User: How can a small helical binder cover a site where greasy leucines, isoleucines and phenylalanines lie among charged side chains? The target is an RNA polymerase sigma-70 domain-containing protein from an Alphaproteobacteria bacterium, and the binder has 88 residues.

Target sequence: MSLLADERQNPEETFEDFNDKNIKKDFINKAIDTLNEREKTIIRLRKFREKSITLDELGQKLKISKERVRQIETKALEKLKKSLLDISQQNKEFFI

Starting binder: SEEEEESEEKFFKLLKALIEEVEKEFKRAMKKVQKSGGGGYNKELYEKLRSYYINLVIQAMIDFVDFALEENEEEEEEEEEEEEKKKN

This is the structural model for those sequences.
């Protein structure tokens, strides 16, 4: 009958969690943070969801044409790709 | 339930699963190096292994973005074909 759990964390487990979680989160956040809020919203609803919203539906929600949504989404994806490529290059330079 | 979609952000669920698997492989590799090295912790090797495994995650995210761009191109082509059929 234990009323106390996990307060006596293993120092090794704490060290590993800190190093891995903080660094991986930083890379992901850097890539996503290159997008503005509208770009984030579009990509989350269009590409990150299992059930993707259509361009027509999203255009109606944002009060812009579906062609404008398509343009914003494409630019947002290209920005995300460029950020990830830049992060990948910086990461490889550390090993050289 | 059909009314409550628990997987609203499928991408982040898949990304989290990938990161956890990569983390397991990284930890397993580090334990092998520590056992066979006899000298304990090697910071330079740790950072090289860590960066290699992190780059696997970064490349998977790049592949996802490339796939998403291809989906948009296919969607646009399908719309153009439908519009041409309606005109003809």
């Amino acid at each position: 009958m234990s009323l106390l759990a996990d307060e006596r964390q293993n120092p090794e487990e704490t060290f590993e969690d800190f190093n891995d979680k903080n660094i991986k989160k930083d890379f992901i956040n850097k890539a996503i943070d290159t997008l503005n809020e509208r770009e984030k919203t579009i990509i989350r609803l269009r590409k990150f969801r299992e059930k993707s919203i259509t361009l027509d539906e999203l255009g109606q929600k944002l009060k812009i044409s579906k062609e404008r949504v398509r343009q914003i989404e494409t630019k947002a994806l290209e920005k995300l790709k460029k950020s990830l490529l830049d992060i990948s290059q910086q990461n490889k330079e550390f090993f050289i | 339930s059909e009314e409550e979609e628990e997987s609203e952000e499928k991408f982040f669920k898949l990304l989290k699963a990938l990161i956890e698997e990569v983390e397991k492989e990284f930890k397993r590799a580090m334990k092998k190096v520590q056992k066979s090295g006899g000298g304990g912790y090697n910071k330079e090797l740790y950072e090289k292994l860590r960066s290699y495994y992190i780059n696997l995650v970064i490349q998977a995210m790049i592949d996802f973005v490339d796939f998403a761009l291809e989906e948009n191109e296919e969607e646009e082509e399908e719309e153009e074909e439908e519009e041409e059929k309606k005109k003809n």

Advisor: It has to bury the greasy groups without stranding charges. All structures and binding effects here are computed predictions, with no measurements behind them. Changed residues are the binder's, and their contact partners are the target's. Each trial is compared with the parent sequence, the best design so far.

User: The first trial is I54T/M61L. On the binder's second helix, I54 rests on the target's F27, and M61 on I28 and L84. Would this variant beat the parent sequence?

Advisor: Most likely, yes, and it becomes the parent sequence. T54 keeps F27 and hydrogen-bonds to the target's K24 backbone, while L61 lies against F27 and L84. The added hydroxyl or leucine's fit could be responsible.

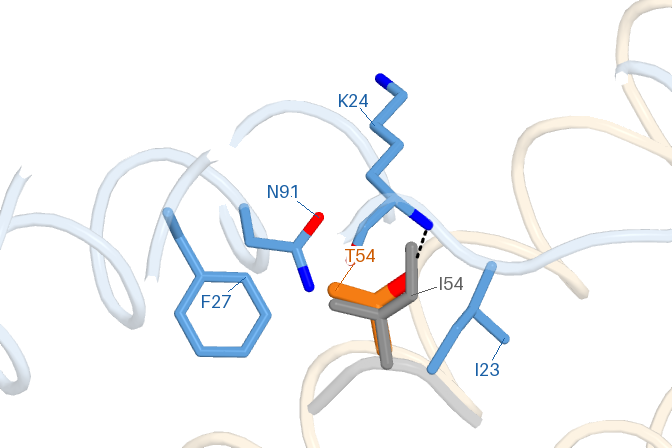
I54T beside the target's K24 and F27, with the old side chain gray, the new one orange and target residues blue. Dashes in these pictures mark polar contacts in a single prediction; some don't hold up in repeat predictions, and the text doesn't count them.

User: In Y46M/S51F, Y46 touches the target's D20, while S51 hydrogen-bonds to N91 and touches F94. Is this likely to harm binding?

Advisor: Yes, severely, and the binder shifts. M46 only grazes T14, and F51 meets N91, K92 and F95. Phenylalanine cannot replace serine's side-chain hydrogen bond, which may contribute.

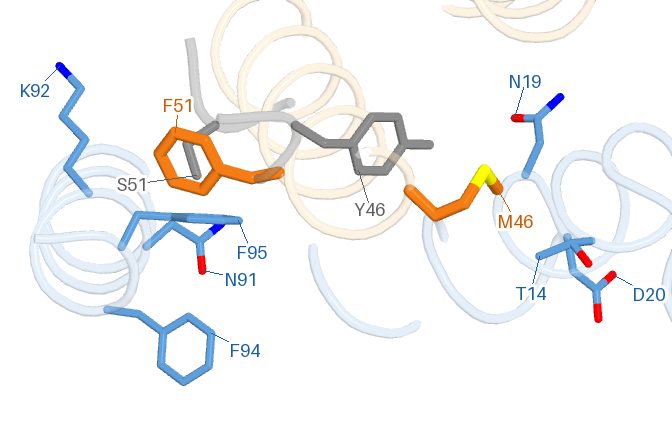
S51F and Y46M with the target's D20, N91 and F95.

User: Take K27W/Y41N. First-helix K27 touches the target's K21, and loop residue Y41 has no lasting partner. Does predicted binding rise?

Advisor: It doesn't; it falls sharply. Neither new residue holds onto the target, and contacts with D20 and N22 disappear elsewhere. That only partly explains the drop.

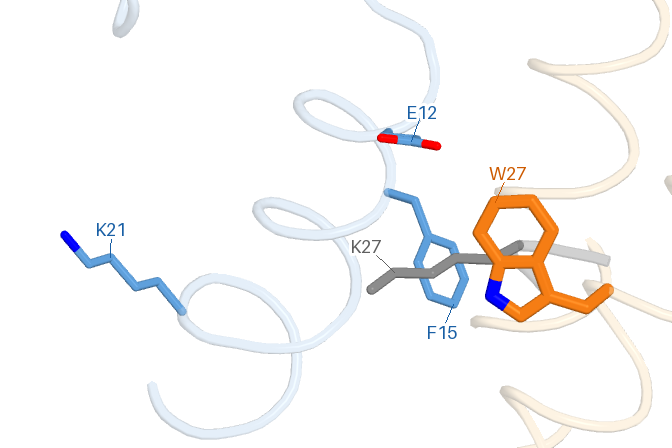
K27W near the target's F15 and K21.

User: S51F/I58L replaces the serine bonded to the target's N91 and an isoleucine against F27, L84 and S88. With only this difference, would predicted binding stay the same?

Advisor: No, it would decrease greatly. F51 reaches F94 and F95 without bonding to N91, and L58 trades L84 for I87. The binder moves and its first helix loses contacts, suggesting these shapes fit poorly.

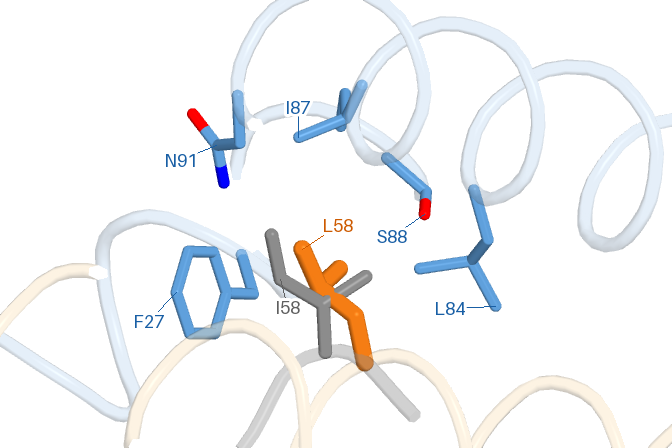
I58L among the target's F27, L84, I87 and S88.

User: Y46M/N72L removes the tyrosine at the target's D20 and an asparagine hydrogen-bonded to R46, K47 and E73. Is predicted binding enhanced?

Advisor: No, much diminished. M46 finds no partner, and L72 touches L55, R70, E73 and T74 as the binder shifts. Those contacts probably cannot repay the lost hydrogen bonds.

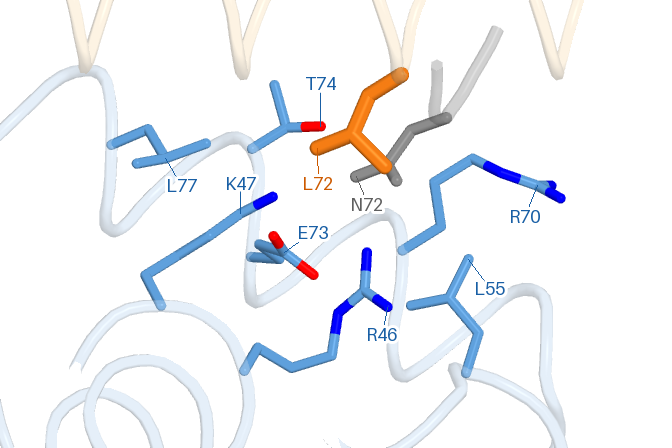
N72L with the target's R46, K47 and E73.

User: In K43L/N72L/E76K, K43 has no regular partner, N72 makes those hydrogen bonds, and E76 touches the target's R70. Would this outperform the parent sequence?

Advisor: Probably not; it would fall short. L43 stays unengaged, K76 still touches R70, and L72 meets L55, E73 and T74. Losing asparagine's amide is again a plausible cost.

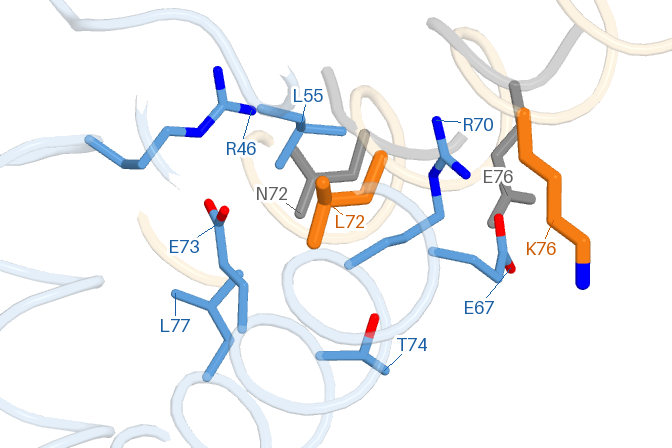
N72L and E76K near the target's R46, R70 and E73.

User: E47R/N72L changes a glutamate against the target's F94 and the same bonded asparagine. Is harm to binding expected?

Advisor: Yes, serious harm. The binder's R47 loses F94, L72 again substitutes nonpolar contact for hydrogen bonds, and the binder moves. Both changes may contribute.

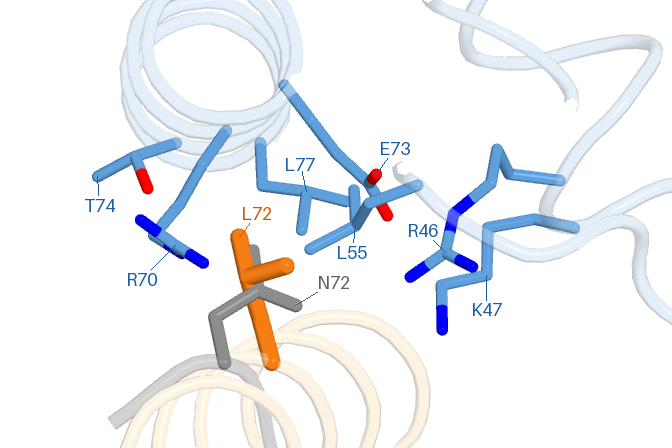
N72L among the target's R46, K47, L55 and E73.

User: Consider S7K/T54D/L69T. Loop residue S7 brushes the target's F48 and R49, T54 touches K24 and F27, and L69 touches T74 and L77. Does modelled binding rise?

Advisor: It doesn't; it drops steeply, and no reliable arrangement emerges. With no contacts to read, I can only suggest that aspartate's charge is unwelcome beside F27.

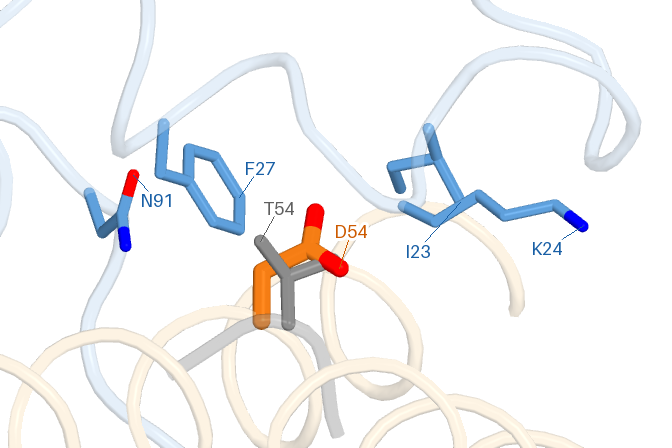
T54D beside the target's K24 and F27.

User: In F26L/K48E/I58Q, F26 touches the target's K21, N22 and I23, K48 touches F95, and I58 touches F27, L84 and S88. Would predicted binding hold steady?

Advisor: No, it would decrease greatly. L26 and E48 disengage as the binder shifts. Q58 keeps F27 and hydrogen-bonds to S88 but loses L84, so reduced nonpolar coverage may be the cost.

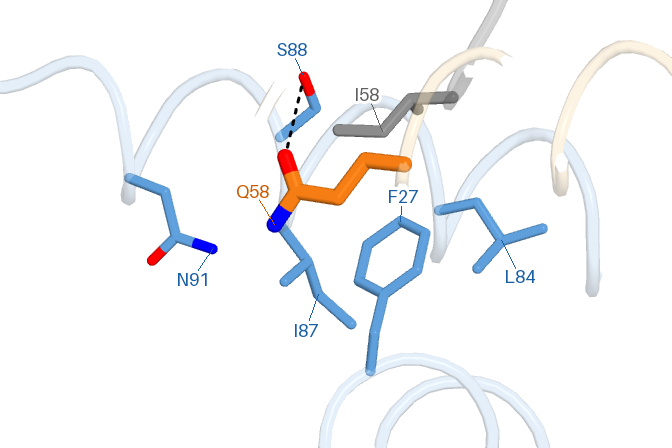
I58Q with the target's F27, L84 and S88.

User: For N55Q/D66Y, N55 hydrogen-bonds to the target's S88 and touches K92, while D66 forms a salt bridge with K81. Does computed binding improve?

Advisor: No, it is much weaker. Q55 adds a hydrogen bond to N91, but Y66 touches K81 without balancing its charge. The lost salt bridge is the likelier problem.

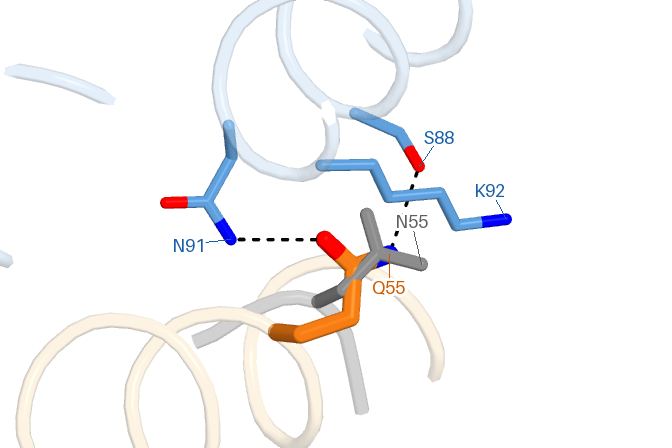
N55Q with the target's S88, N91 and K92.

User: Now E23M/Y41E/A68L. E23 forms a salt bridge with the target's K25 and bonds to I23's backbone, Y41 is unengaged, and A68 nestles against K47 and L77. Would this beat the parent sequence?

Advisor: Probably not; it would fall far short. The binder shifts, M23 meets F15, F18 and N19, and E41 remains unengaged. L68 keeps its neighbors but loses alanine's backbone hydrogen bond to K47, perhaps through crowding.

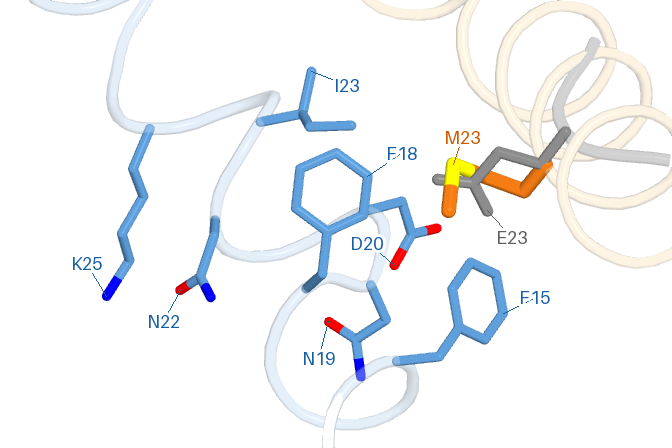
E23M near the target's F15, F18, I23 and K25.

User: I58D/A68R changes the isoleucine at the target's F27 and L84 and the alanine at K47 and L77. Is it likely to hurt binding?

Advisor: Yes, badly, leaving no dependable model of the complex. Both changes put charges beside greasy groups, which is probably costly.

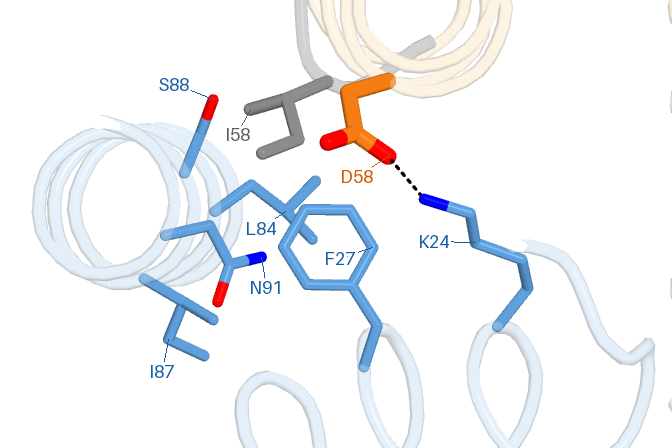
I58D among the target's F27, L84 and I87.

User: In F11R/I19A/E75D, F11 rests on the target's F48 and bonds to it backbone to backbone. I19 touches I23 and K25, and E75 pairs with R46 and touches L55. Is binding predicted to rise?

Advisor: It isn't; it falls sharply, and the binder shifts. R11 and A19 lose their partners, while D75 keeps its salt bridge but not L55. The first helix probably loses important nonpolar anchors.

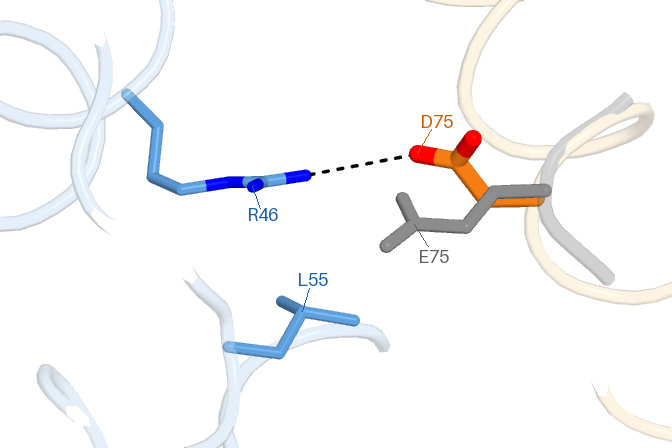
E75D with the target's R46 and L55.

User: With N55Q/L69M/E76K, N55 bonds to the target's S88, L69 touches T74 and L77, and E76 touches R70. Would predicted binding remain the same?

Advisor: No, it would increase, making this the parent sequence. Q55 bonds to S88 and N91, M69 spans L77, E78 and K81, and K76 only skims R70. Longer reach at 55 and 69 may help, though no change is isolated. Q55 also appears in a losing variant, where the K81 salt bridge is missing.

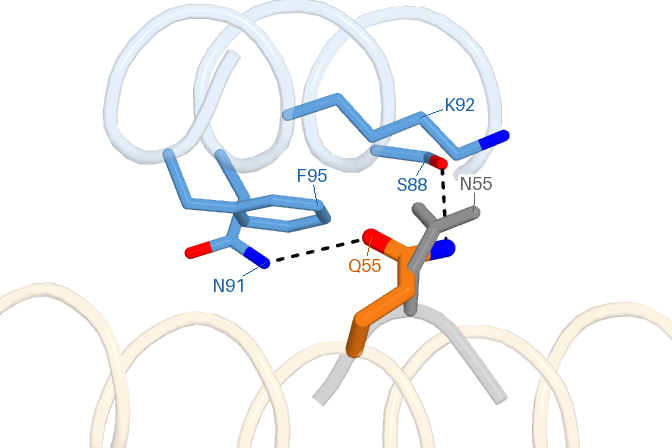
N55Q beside the target's S88, N91 and K92.

User: V57I/N72L changes a valine against the target's F27 and the asparagine bonded to R46, K47 and E73. Is modelled binding enhanced?

Advisor: No, greatly diminished. I57 keeps F27, while L72 touches L55, R70, E73 and T74. Every variant carrying L72 loses, which points to the missing hydrogen bonds.

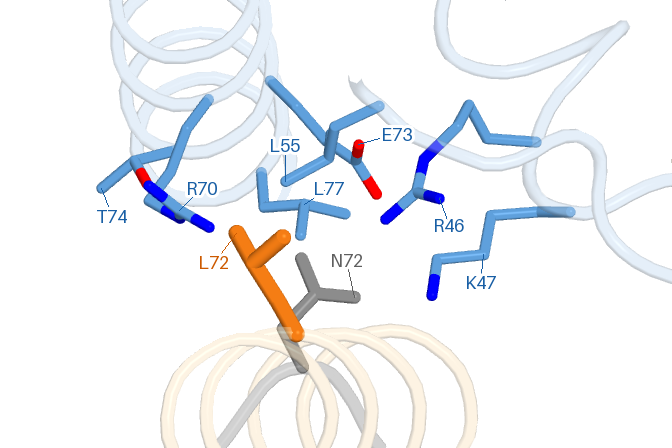
N72L with the target's R46, K47, R70 and E73.

User: In R50H/I58L, R50 grazes the target's D20 and I23, and I58 touches F27, I87, S88 and N91. Would this surpass the parent sequence?

Advisor: Probably not; it would fall short. H50 gains F18 and a hydrogen bond to N22, and L58 keeps the same neighbors. These contacts don't explain the loss, though isoleucine's branching may fit better.

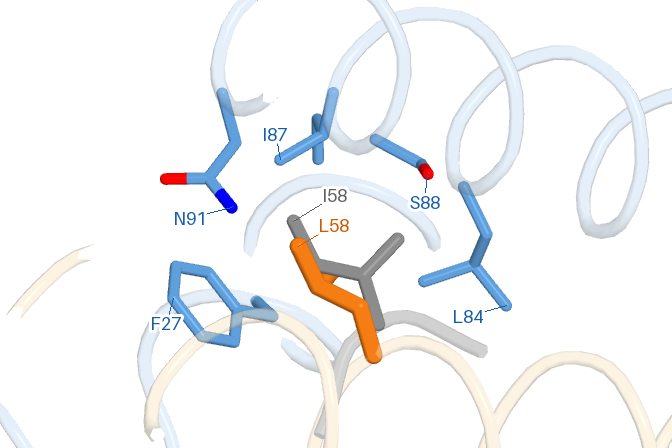
I58L against the target's F27, I87, S88 and N91.

User: S51F/A68D replaces the serine bonded to the target's N91 and the alanine tucked against K47 and L77. Is it likely to damage binding?

Advisor: Yes, severely, and the complex cannot be modelled with confidence. Both positions may need small side chains, and a charge beside L77 could add to the cost.

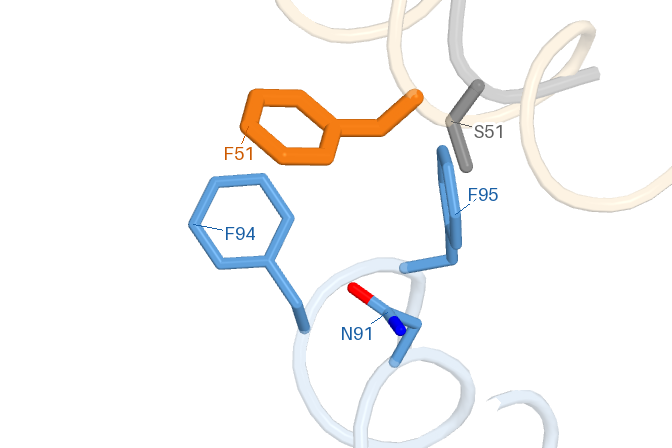
S51F near the target's N91, F94 and F95.

User: For K43L/Y46M, K43 has no persistent partner and Y46 just brushes the target's D20. Does predicted binding go up?

Advisor: It doesn't; it goes down. Neither replacement engages the target, so the contacts offer little explanation.

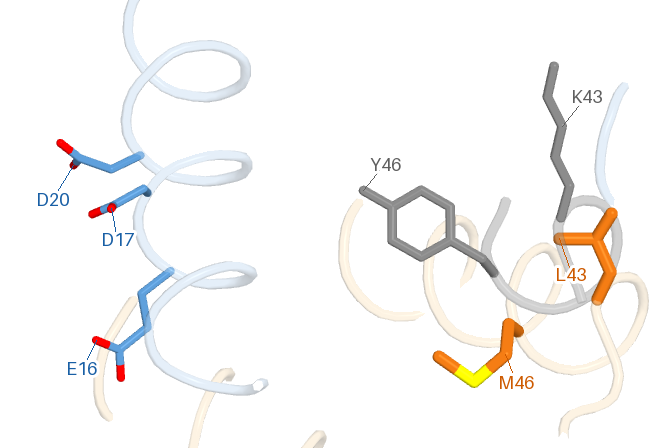
Y46M and K43L near the target's E16, D17 and D20.

User: In E23K/R50G/L61Y, E23 now has no stable partner, R50 grazes the target's D20 and I23, and L61 sits against F27, I28 and L84. Would computed binding be unchanged?

Advisor: No, it would decrease greatly. The binder shifts, and K23 and G50 make only glancing contacts. Y61 keeps its neighbors and bonds to K24's backbone, but its bulk may displace the helix, which glycine could also weaken.

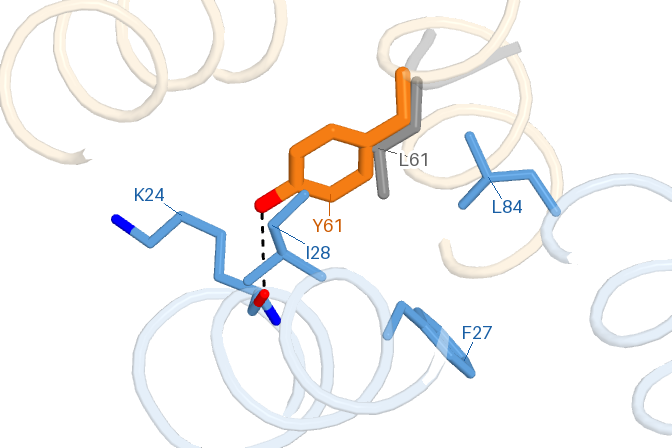
L61Y among the target's K24, F27, I28 and L84.

User: Which design is best overall?

Advisor: The one carrying I54T/N55Q/M61L/L69M/E76K, predicted to bind far better than the start, with a confidently modelled interface.

Final binder: SEEEEESEEKFFKLLKALIEEVEKEFKRAMKKVQKSGGGGYNKELYEKLRSYYTQLVIQALIDFVDFAMEENEEEKEEEEEEEEKKKN

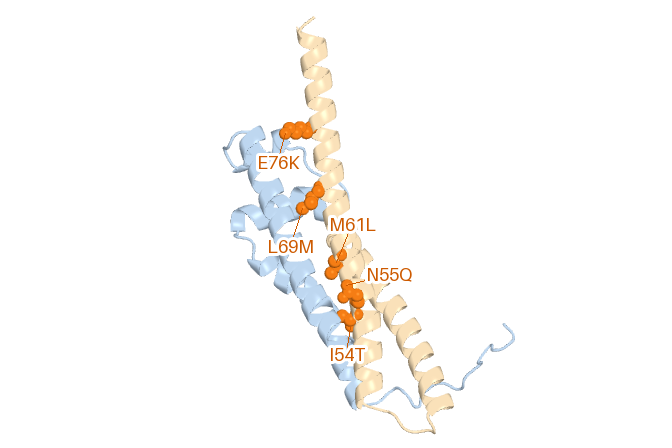
The whole final complex, with the target pale blue, the binder pale orange and side chains that differ from the start as orange spheres.

User: What does this target want from a binder?

Advisor: The predictions favor a nonpolar center with polar partners around it. The binder's V57, I58, L61 and I62 cover the target's F27, I28, L84 and I87, while V65 and M69 cover L77. Aromatic F11, F12 and F64 meet the target's F48.

Around these, they favor small S51 and longer Q55 bonding to the target's N91, T54 beside F27, compact A68 against K47, and N72 bonding to R46, K47 and E73. Acidic D66, E71, E75 and E79 pair with the target's K81, K47, R46 and R70, respectively.

Since every trial combines changes, individual preferences remain inferences. The predictions argue against charge at binder positions 54, 58 and 68, added bulk at 51, 61 and 68, and trading the polar bonds at 66 and 72 for greasy contact.